An alanine in a surface loop lies at the heart of this site on a PBP-family phospholipid-binding protein from Cohaesibacter. The starting nanobody packs side chains around it and pairs with its backbone.

Target: MQLISPDFKNGDPLPQKSVSQGLGGEDLSPTLQWSGVPAEAKSLALTCYDPDAPTGSGFWHMIITNIPVSESGEISSATLPASAKSALNDAGTENFTGAYPPPDDPAHRYIFTLHALSLDEIEPDGMTGAYVRFNIMRNQLASASITGLFKNNG

Starting nanobody: QVQLQESGGGLVQAGGSLRLSCAASGRTSSLSLMGWFRQAPGTEREFVAAIIVKSGRTYYADSVKGRFTISIDKAKNTVYLQMNSLKPEDTAVYYCAAKESAWNINRAKYWGQGTQVTVSS

Backbone model:
């Protein structure tokens, strides 16, 4: 299973569109492309997590469930599949929240993960990102990640 | 409260062109994402194109890439769909859609009444 983006390579800077509007970005998730999803998978989930955020428990930027299974495919946050559902992220919205790390921090990691699940759905309403992740991990068949970096030069 | 009104539909021969317009009225300053969907009889409504109001970034369905162009006139609060090299399979009612966030146009809050496009062979 593989996850890539036409907008950046793994370990590269995040594309500017994925930076917060407060830092001149657009709050848009990068385009993500996958291949090699297991045939047994019944649904996909997509998350963005910053483990470097100074919250004591990281920062969930985006949590999407109920993405239809395909062996390979592509997703953009502006045009999600009709079946897709979102949990509230740690900014309190059901969208993607762009990168806005503290200016004194080293670059933060923004980890996008596609999860192939043995369940046909996860209802995210009323769940925190951490609790959605808990349900994802209990039912995960495979995963793939791509990481973008961003430093706020203040 | 936002209202959307499509116009510019009609009958055209295959290979021809049409330009659709979607005029937005009401509280239009809150709109972040606008787009076009289409629905042929007996089918589900399908995504055609979308545009981010602020940045002008565009998104297209694979079936229309290279033939259709979405654009926006922010001063008139009007979104356009230029449709070139039309094919009979483009025949549908075209709907304008809009929402207040740049997130997932399939969940659009505001919809127009639709404009018919018919492409004859």
């Amino acid at each position: 299973m593989q996850l890539i983006s036409p907008d950046f390579k793994n370990g590269d800077p995040l594309p500017q569109k994925s930076v917060s509007q407060g830092l001149g970005g657009e709050d848009l998730s990068p385009t993500l492309q996958w291949s090699g999803v297991p045939a047994e998978a019944k649904s996909l989930a997509l998350t963005c997590y910053d483990p470097d955020a100074p919250t004591g428990s990281g920062f969930w930027h985006m949590i999407i469930t109920n993405i239809p299974v395909s062996e390979s495919g592509e997703i953009s946050s502006a045009t999600l599949p009709a079946s897709a559902k979102s949990a509230l992220n740690d900014a309190g919205t059901e969208n993607f929240t762009g990168a806005y790390p503290p200016p004194d921090d080293p670059a933060h990691r923004y980890i996008f993960t596609l999860h192939a699940l043995s369940l046909d759905e996860i209802e995210p309403d009323g769940m925190t990102g951490a609790y959605v992740r808990f349900n994802i991990m209990r039912n995960q068949l495979a995963s793939a990640s791509i990481t973008g970096l961003f430093k706020n030069n203040g | 409260q936002v209202q959307l009104q499509e116009s510019g539909g009609g009958l055209v021969q295959a290979g021809g062109s049409l330009r659709l317009s979607c005029a937005a009225s009401g509280r239009t300053s809150s709109l972040s994402l606008m787009g076009w969907f289409r629905q042929a009889p007996g089918t589900e409504r399908e995504f055609v194109a979308a545009i981010i109001v602020k940045s002008g970034r565009t998104y297209y369905a694979d079936s229309v890439k290279g033939r259709f162009t979405i654009s926006i006139d922010k001063a008139k609060n009007t979104v356009y769909l230029q449709m070139n090299s039309l094919k009979p399979e483009d025949t549908a009612v075209y709907y304008c859609a809009a929402k207040e966030s740049a997130w997932n146009i399939n969940r659009a809050k505001y919809w127009g009444q639709g404009t018919q496009v018919t492409v004859s062979s």

All structures and binding changes here are computed, and none is measured. Numbering is sequential along each chain and follows no antibody scheme.

That alanine is target Ala78. Binder Leu33 and Tyr59 rest against it, while Asn104 and Ile105 in CDR3 hydrogen-bond to it backbone to backbone. On one side, binder Trp103 lies among target Met62, Ile64, Leu80 and Phe96. On the other, CDR2 meets target Lys17, Glu26 and Leu28. Each step modifies the current lead, the best design so far, beginning with this one.

For binding to the target, L33F+Y59S+I105V is predicted to be strongly detrimental, and the starting design stays. The model cannot place the variant reliably. The original side chains cover target Ser76, Ala78 and Thr79, so disturbed packing along that loop is plausible, though this step cannot single out a change.

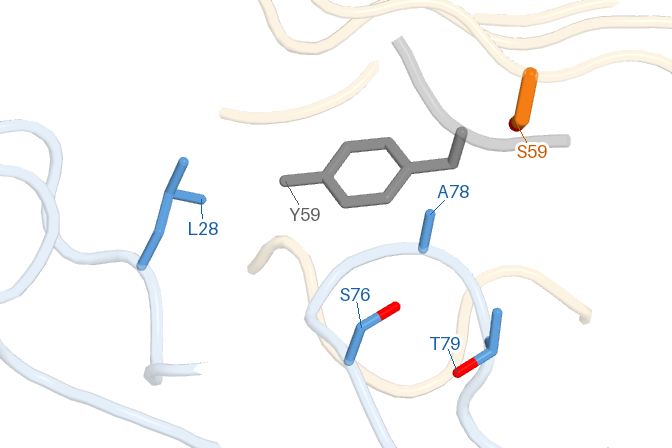
Y59S is shown near target Ser76, Ala78 and Thr79, with the old side chain gray, the new one orange and target residues blue. Only one of the repeated predictions is pictured each time, with dashes for its possible hydrogen bonds; some don't hold up in repeat predictions, and the text doesn't count them.

Engineered into the current lead, R57L loosens predicted binding and is dropped. Binder Arg57 forms a salt bridge with target Glu26 and lies against Lys17 despite their like charges. Leucine only grazes these residues and Leu28, and binder Arg107 also loses its hydrogen bond to the target Ala84 backbone. Relief from the repulsion apparently does not repay the lost contacts.

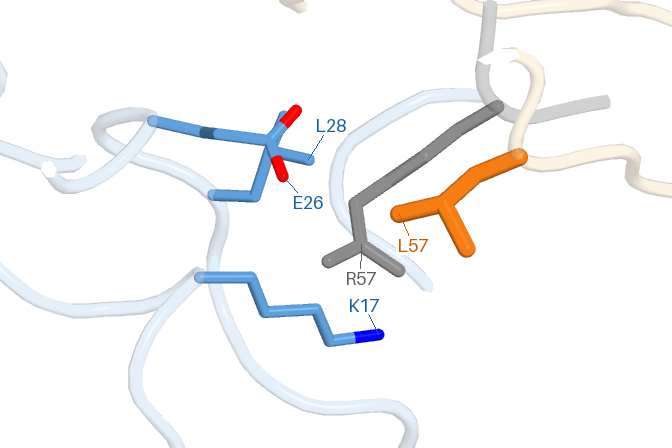
R57L is shown with target Lys17, Glu26 and Leu28.

The computed effect of K54S+A102K+W103F on binding is a large improvement, and the variant becomes the current lead. Where binder Ala102 hardly reached the target, Lys102 lies along Leu28 and hydrogen-bonds to the Glu26 backbone, a good use of a long hydrocarbon stem with a polar tip. Binder Phe103 gives up target Met62 and Phe96, keeps Ile64, Ser77, Leu80 and Asn95, and adds Ser86 and Glu94. Position 54 has no stable contact before or after, while framework Lys65 gains a salt bridge to target Glu74. The three changes share the credit.

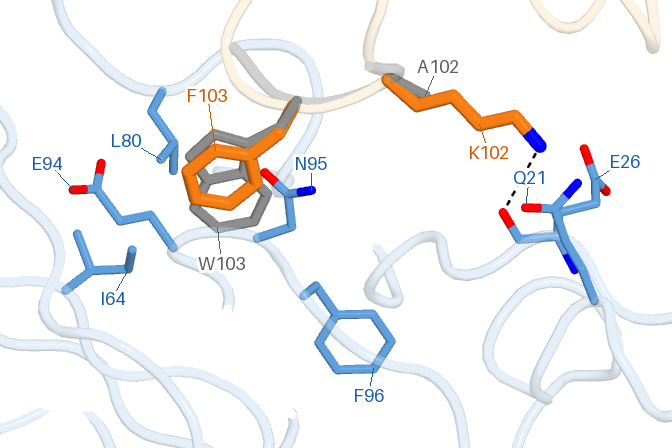
W103F and A102K are shown with target Glu26, Ile64, Leu80, Glu94 and Asn95.

Consider S101Q+K102E+F103H. Relative to the current lead, modelled affinity is sharply lowered, and the changes are discarded. No dependable pose emerges. Binder Ser101 only brushed target Asn95, but Glu102 would bring negative charge toward target Glu26, and His103 would set a more polar ring against Ile64 and Leu80. Either could contribute.

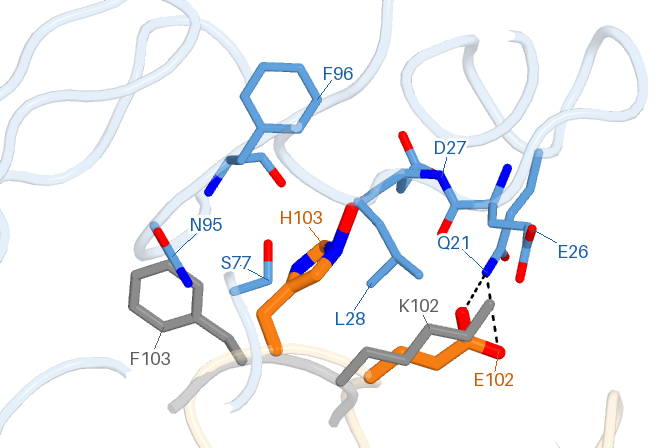
F103H and K102E are shown with target Glu26, Leu28, Ser77 and Asn95.

Introducing I52V into the binder increases its predicted affinity, and the change is carried forward. Valine packs against target Leu28 just as isoleucine did, with one carbon fewer. The contacts do not explain the gain.

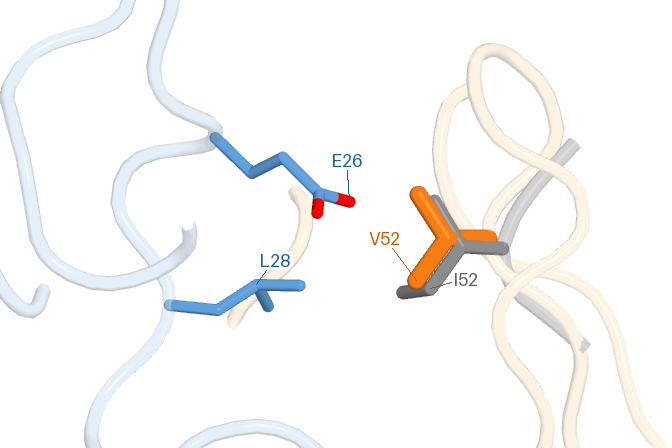
I52V is shown beside target Glu26 and Leu28.

The model suggests that L33I+S101K+F103L greatly hinders recognition of the target, so the current lead stands. Without a trustworthy pose, the cause is uncertain. Leucine removes the flat ring that lay against target Ile64 and Leu80, isoleucine shifts a branch point beside target Ala78, and lysine adds charge near target Asn95.

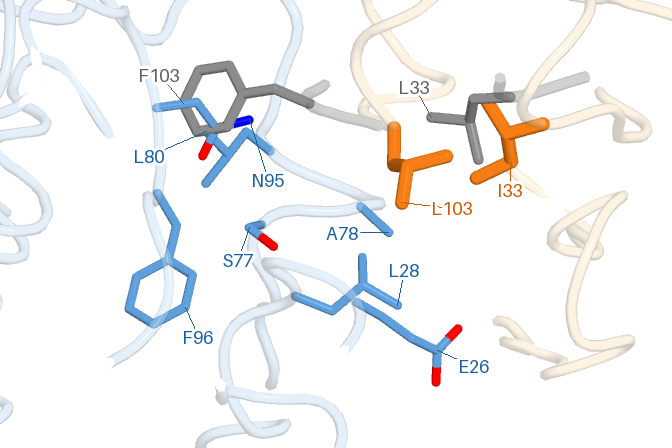
F103L and L33I are shown with target Ala78, Leu80, Asn95 and Phe96.

For predicted binding, R57Y+N104H+R107K is beneficial, and all three changes enter the current lead. Binder Tyr57 spreads across target Lys17, Glu26 and Leu28, giving up a salt bridge but also the repulsion from Lys17. His104 keeps the backbone pairing with target Ser77 and Ala78, adds hydrogen bonds to the Leu80 and Pro81 backbone, and reaches Ala84. Lys107 loses arginine's hydrogen bond to Ala84.

The partners of target Glu26 also rearrange: binder Lys102 now supplies a salt bridge and Ser54 a hydrogen bond, while Ser55 trades its hydrogen bond for packing. This compensation, with the broader ring, may be why losing Arg57 is tolerated here but not with leucine, although no change is isolated.

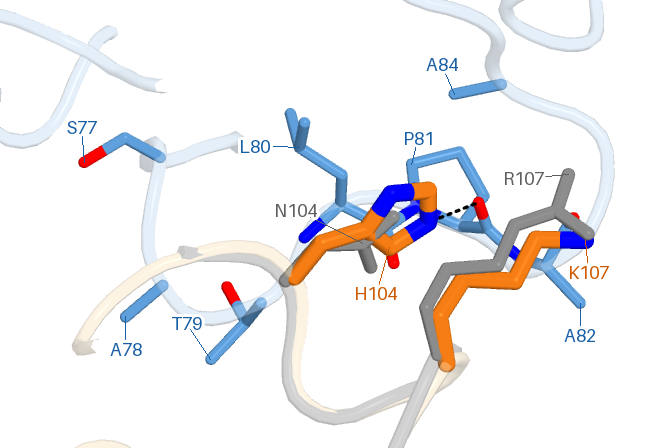
N104H and R107K are shown along target Ser77 to Ala82 and Ala84.

Built into the current lead, N106K loosens modelled binding and is not kept. Both side chains touch target Pro81 and Ala82, but only asparagine hydrogen-bonds to the Leu80 backbone. Its short amide probably places a polar group where the longer lysine cannot.

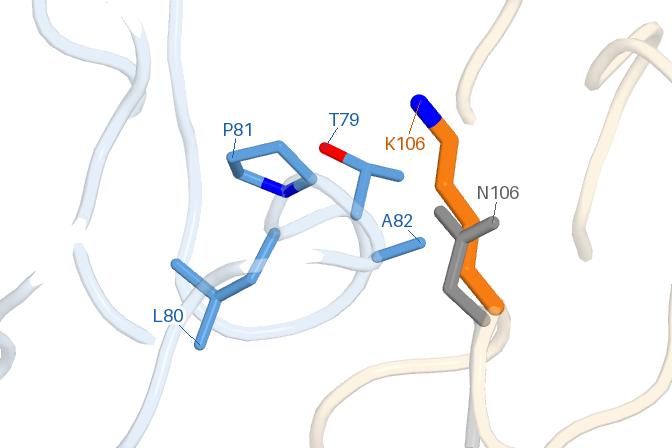
N106K is shown with target Leu80, Pro81 and Ala82.

Judged against the current lead, the effect of S54L+Y57V+K107Y is a large reduction in predicted binding, and the variant is set aside. Its placement is unresolved. Leucine cannot replace the hydrogen bond from binder Ser54 to target Glu26, and valine is probably too short to cover the surface under Tyr57. Tyr107 adds bulk where lysine only skimmed target Ala82 and Ala84.

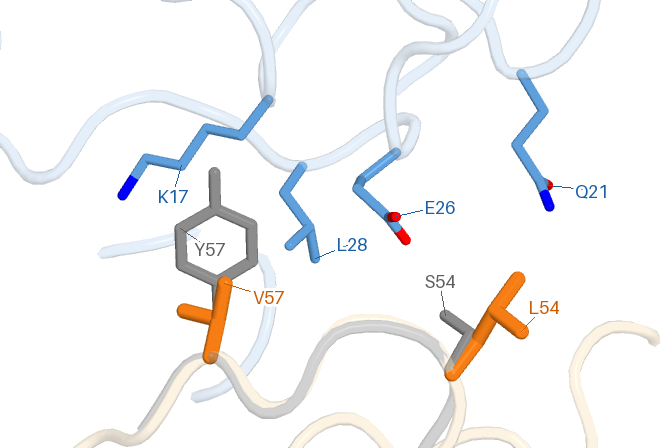
Y57V and S54L are laid onto the earlier design's pose, near target Lys17, Glu26 and Leu28.

Consider Y57R+F103P+N106K. Computed affinity falls far below that of the current lead, which is retained, and no reliable pose is found. Arg57 would restore positive charge beside target Lys17, and N106K is already unfavorable alone. Proline removes the ring at binder position 103 and may also distort the backbone next to the pairing with target Ser77 and Ala78.

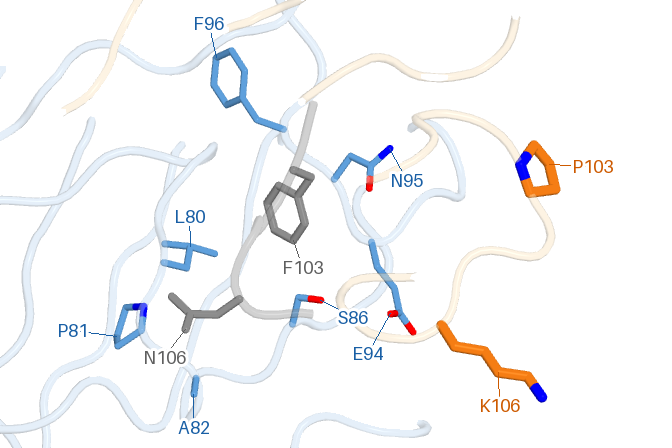
F103P and N106K are laid onto the earlier design's pose, near target Leu80, Pro81, Ala82 and Asn95.

Introducing V52F+H104I+I105Y greatly decreases expected affinity, and none of these changes is kept. The model settles on no clear arrangement. Isoleucine at binder position 104 cannot make histidine's side-chain hydrogen bonds, and the new rings at 52 and 105 may crowd target Leu28 and Thr79, respectively.

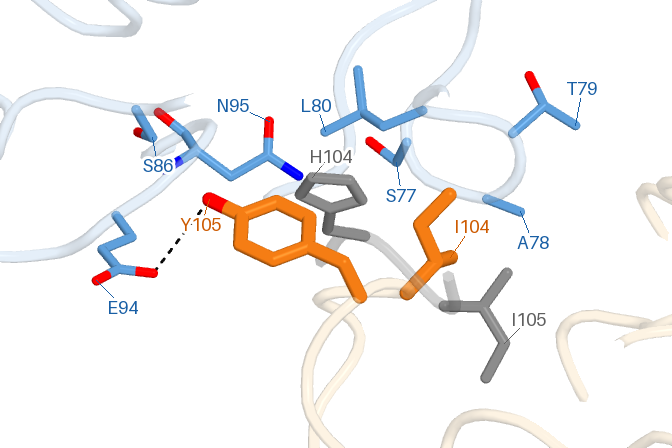
H104I and I105Y are shown with target Ser77, Ala78, Thr79 and Leu80.

The model suggests that K102Q severely hinders recognition, so lysine stays. This change alone leaves the binder without a credible pose. Binder Lys102 engages both the backbone and the carboxylate of target Glu26 while lying on Leu28. Glutamine can still donate hydrogen bonds, which implies that charge, reach or both matter here.

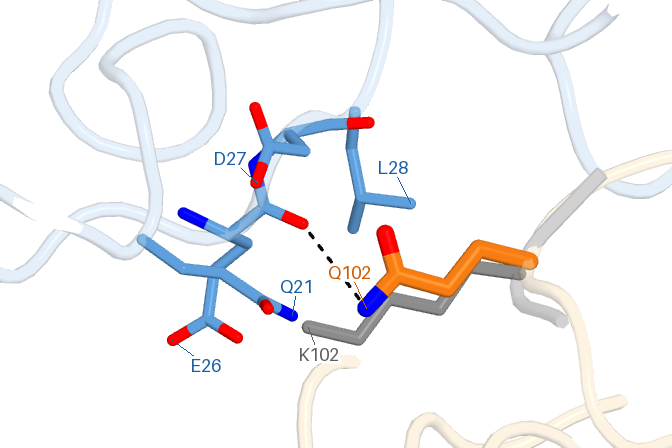
K102Q is shown with target Gln21, Glu26, Asp27 and Leu28.

For binding to the target, L33R is computed to be highly detrimental and is rejected. Binder Leu33 gives the methyl group of target Ala78 a nonpolar partner. The arginine variant cannot be positioned with confidence, probably because a long, charged side chain fits poorly there.

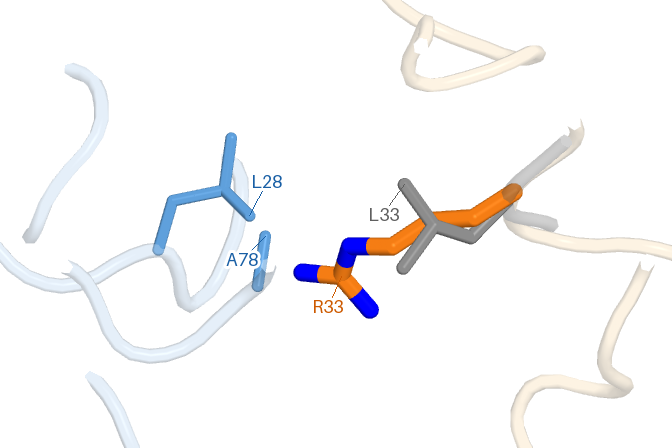
L33R is laid onto the earlier design's pose, beside target Leu28 and Ala78.

Engineered into the current lead, V52L+F103I+N106I greatly loosens predicted binding and is dropped. Binder Ile103 retains only target Glu94 and Asn95, losing Ile64, Ser77, Leu80 and Ser86. Ile106 keeps target Ala82 but loses Pro81 and the Leu80 hydrogen bond. Leu52 still meets target Leu28, yet binder Ser54 and Ser55 lose their contacts with Glu26. The interface thins in several places, so the cost may be shared.

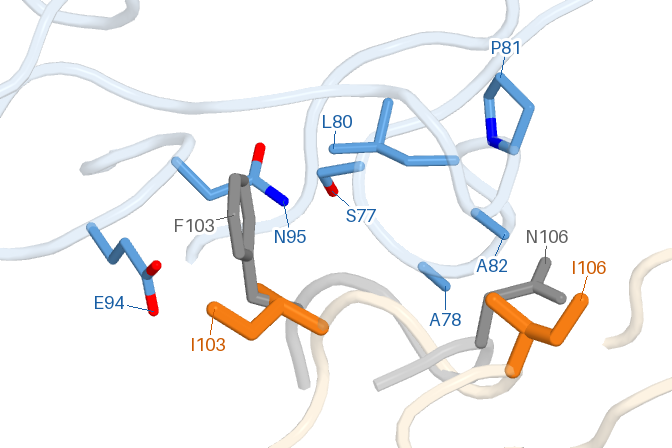
F103I and N106I are shown with target Leu80, Pro81, Ala82, Glu94 and Asn95.

The effect of Y59S alone on modelled binding is a large reduction, and the current lead is unchanged. Binder Tyr59 spans target Ser76, Ala78 and Thr79, whereas the serine variant has no convincing pose. Serine keeps a hydroxyl, so the ring's surface and reach seem to be what count. This change could also account for the first step's result, leaving L33F and I105V unjudged individually.

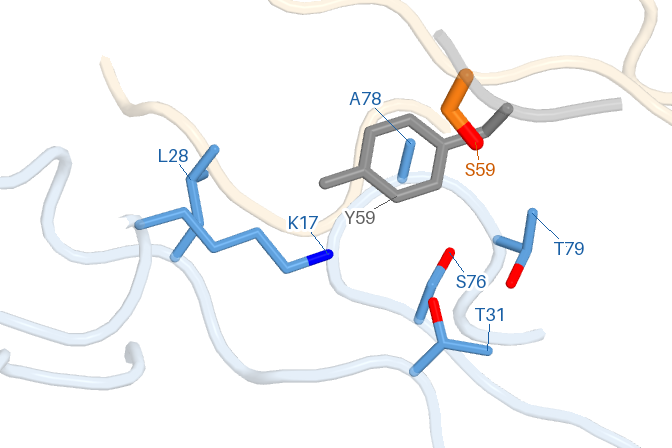
Y59S is shown with target Thr31, Ser76, Ala78 and Thr79.

The best design overall carries I52V+K54S+R57Y+A102K+W103F+N104H+R107K. It is predicted to bind far better than the start, and its interface is modelled with confidence.

Final nanobody: QVQLQESGGGLVQAGGSLRLSCAASGRTSSLSLMGWFRQAPGTEREFVAAIVVSSGYTYYADSVKGRFTISIDKAKNTVYLQMNSLKPEDTAVYYCAAKESKFHINKAKYWGQGTQVTVSS

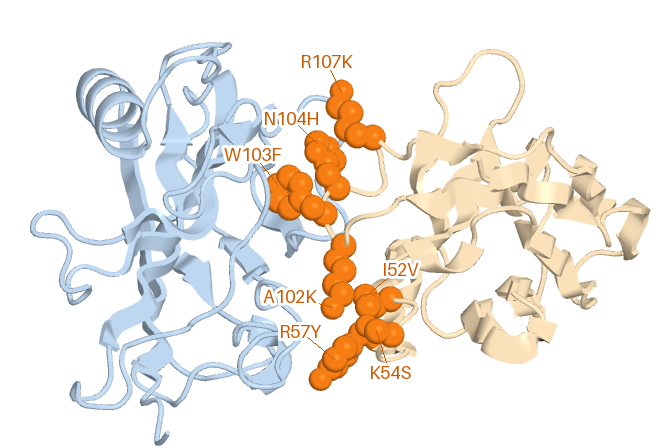
The final complex is shown with the target pale blue, the binder pale orange and the side chains that differ from the start as orange spheres.

The predictions favor a binder that follows the target loop from Ser76 to Ala82 while also engaging Glu26. The clearest evidence, from single changes, supports binder Lys102 as a long cation beside Glu26, Tyr59 as a ring across the loop, Leu33 as a nonpolar partner for Ala78, and Asn106 as a short amide at the Leu80 backbone. At binder position 52, valine is preferred to isoleucine against target Leu28.

Support is less direct for residues introduced only in combination: binder Phe103 as an aromatic against target Ile64 and Leu80, His104 as a hydrogen-bonding ring beside the loop, and Tyr57 and the small, polar Ser54 around target Glu26. Every lead preserves the backbone pairing at binder positions 104 and 105. The predictions argue against removing the positive charge at 102, putting arginine at 33, shrinking 59, replacing the amide at 106, or using aliphatic side chains at 57 and, less certainly, at 103.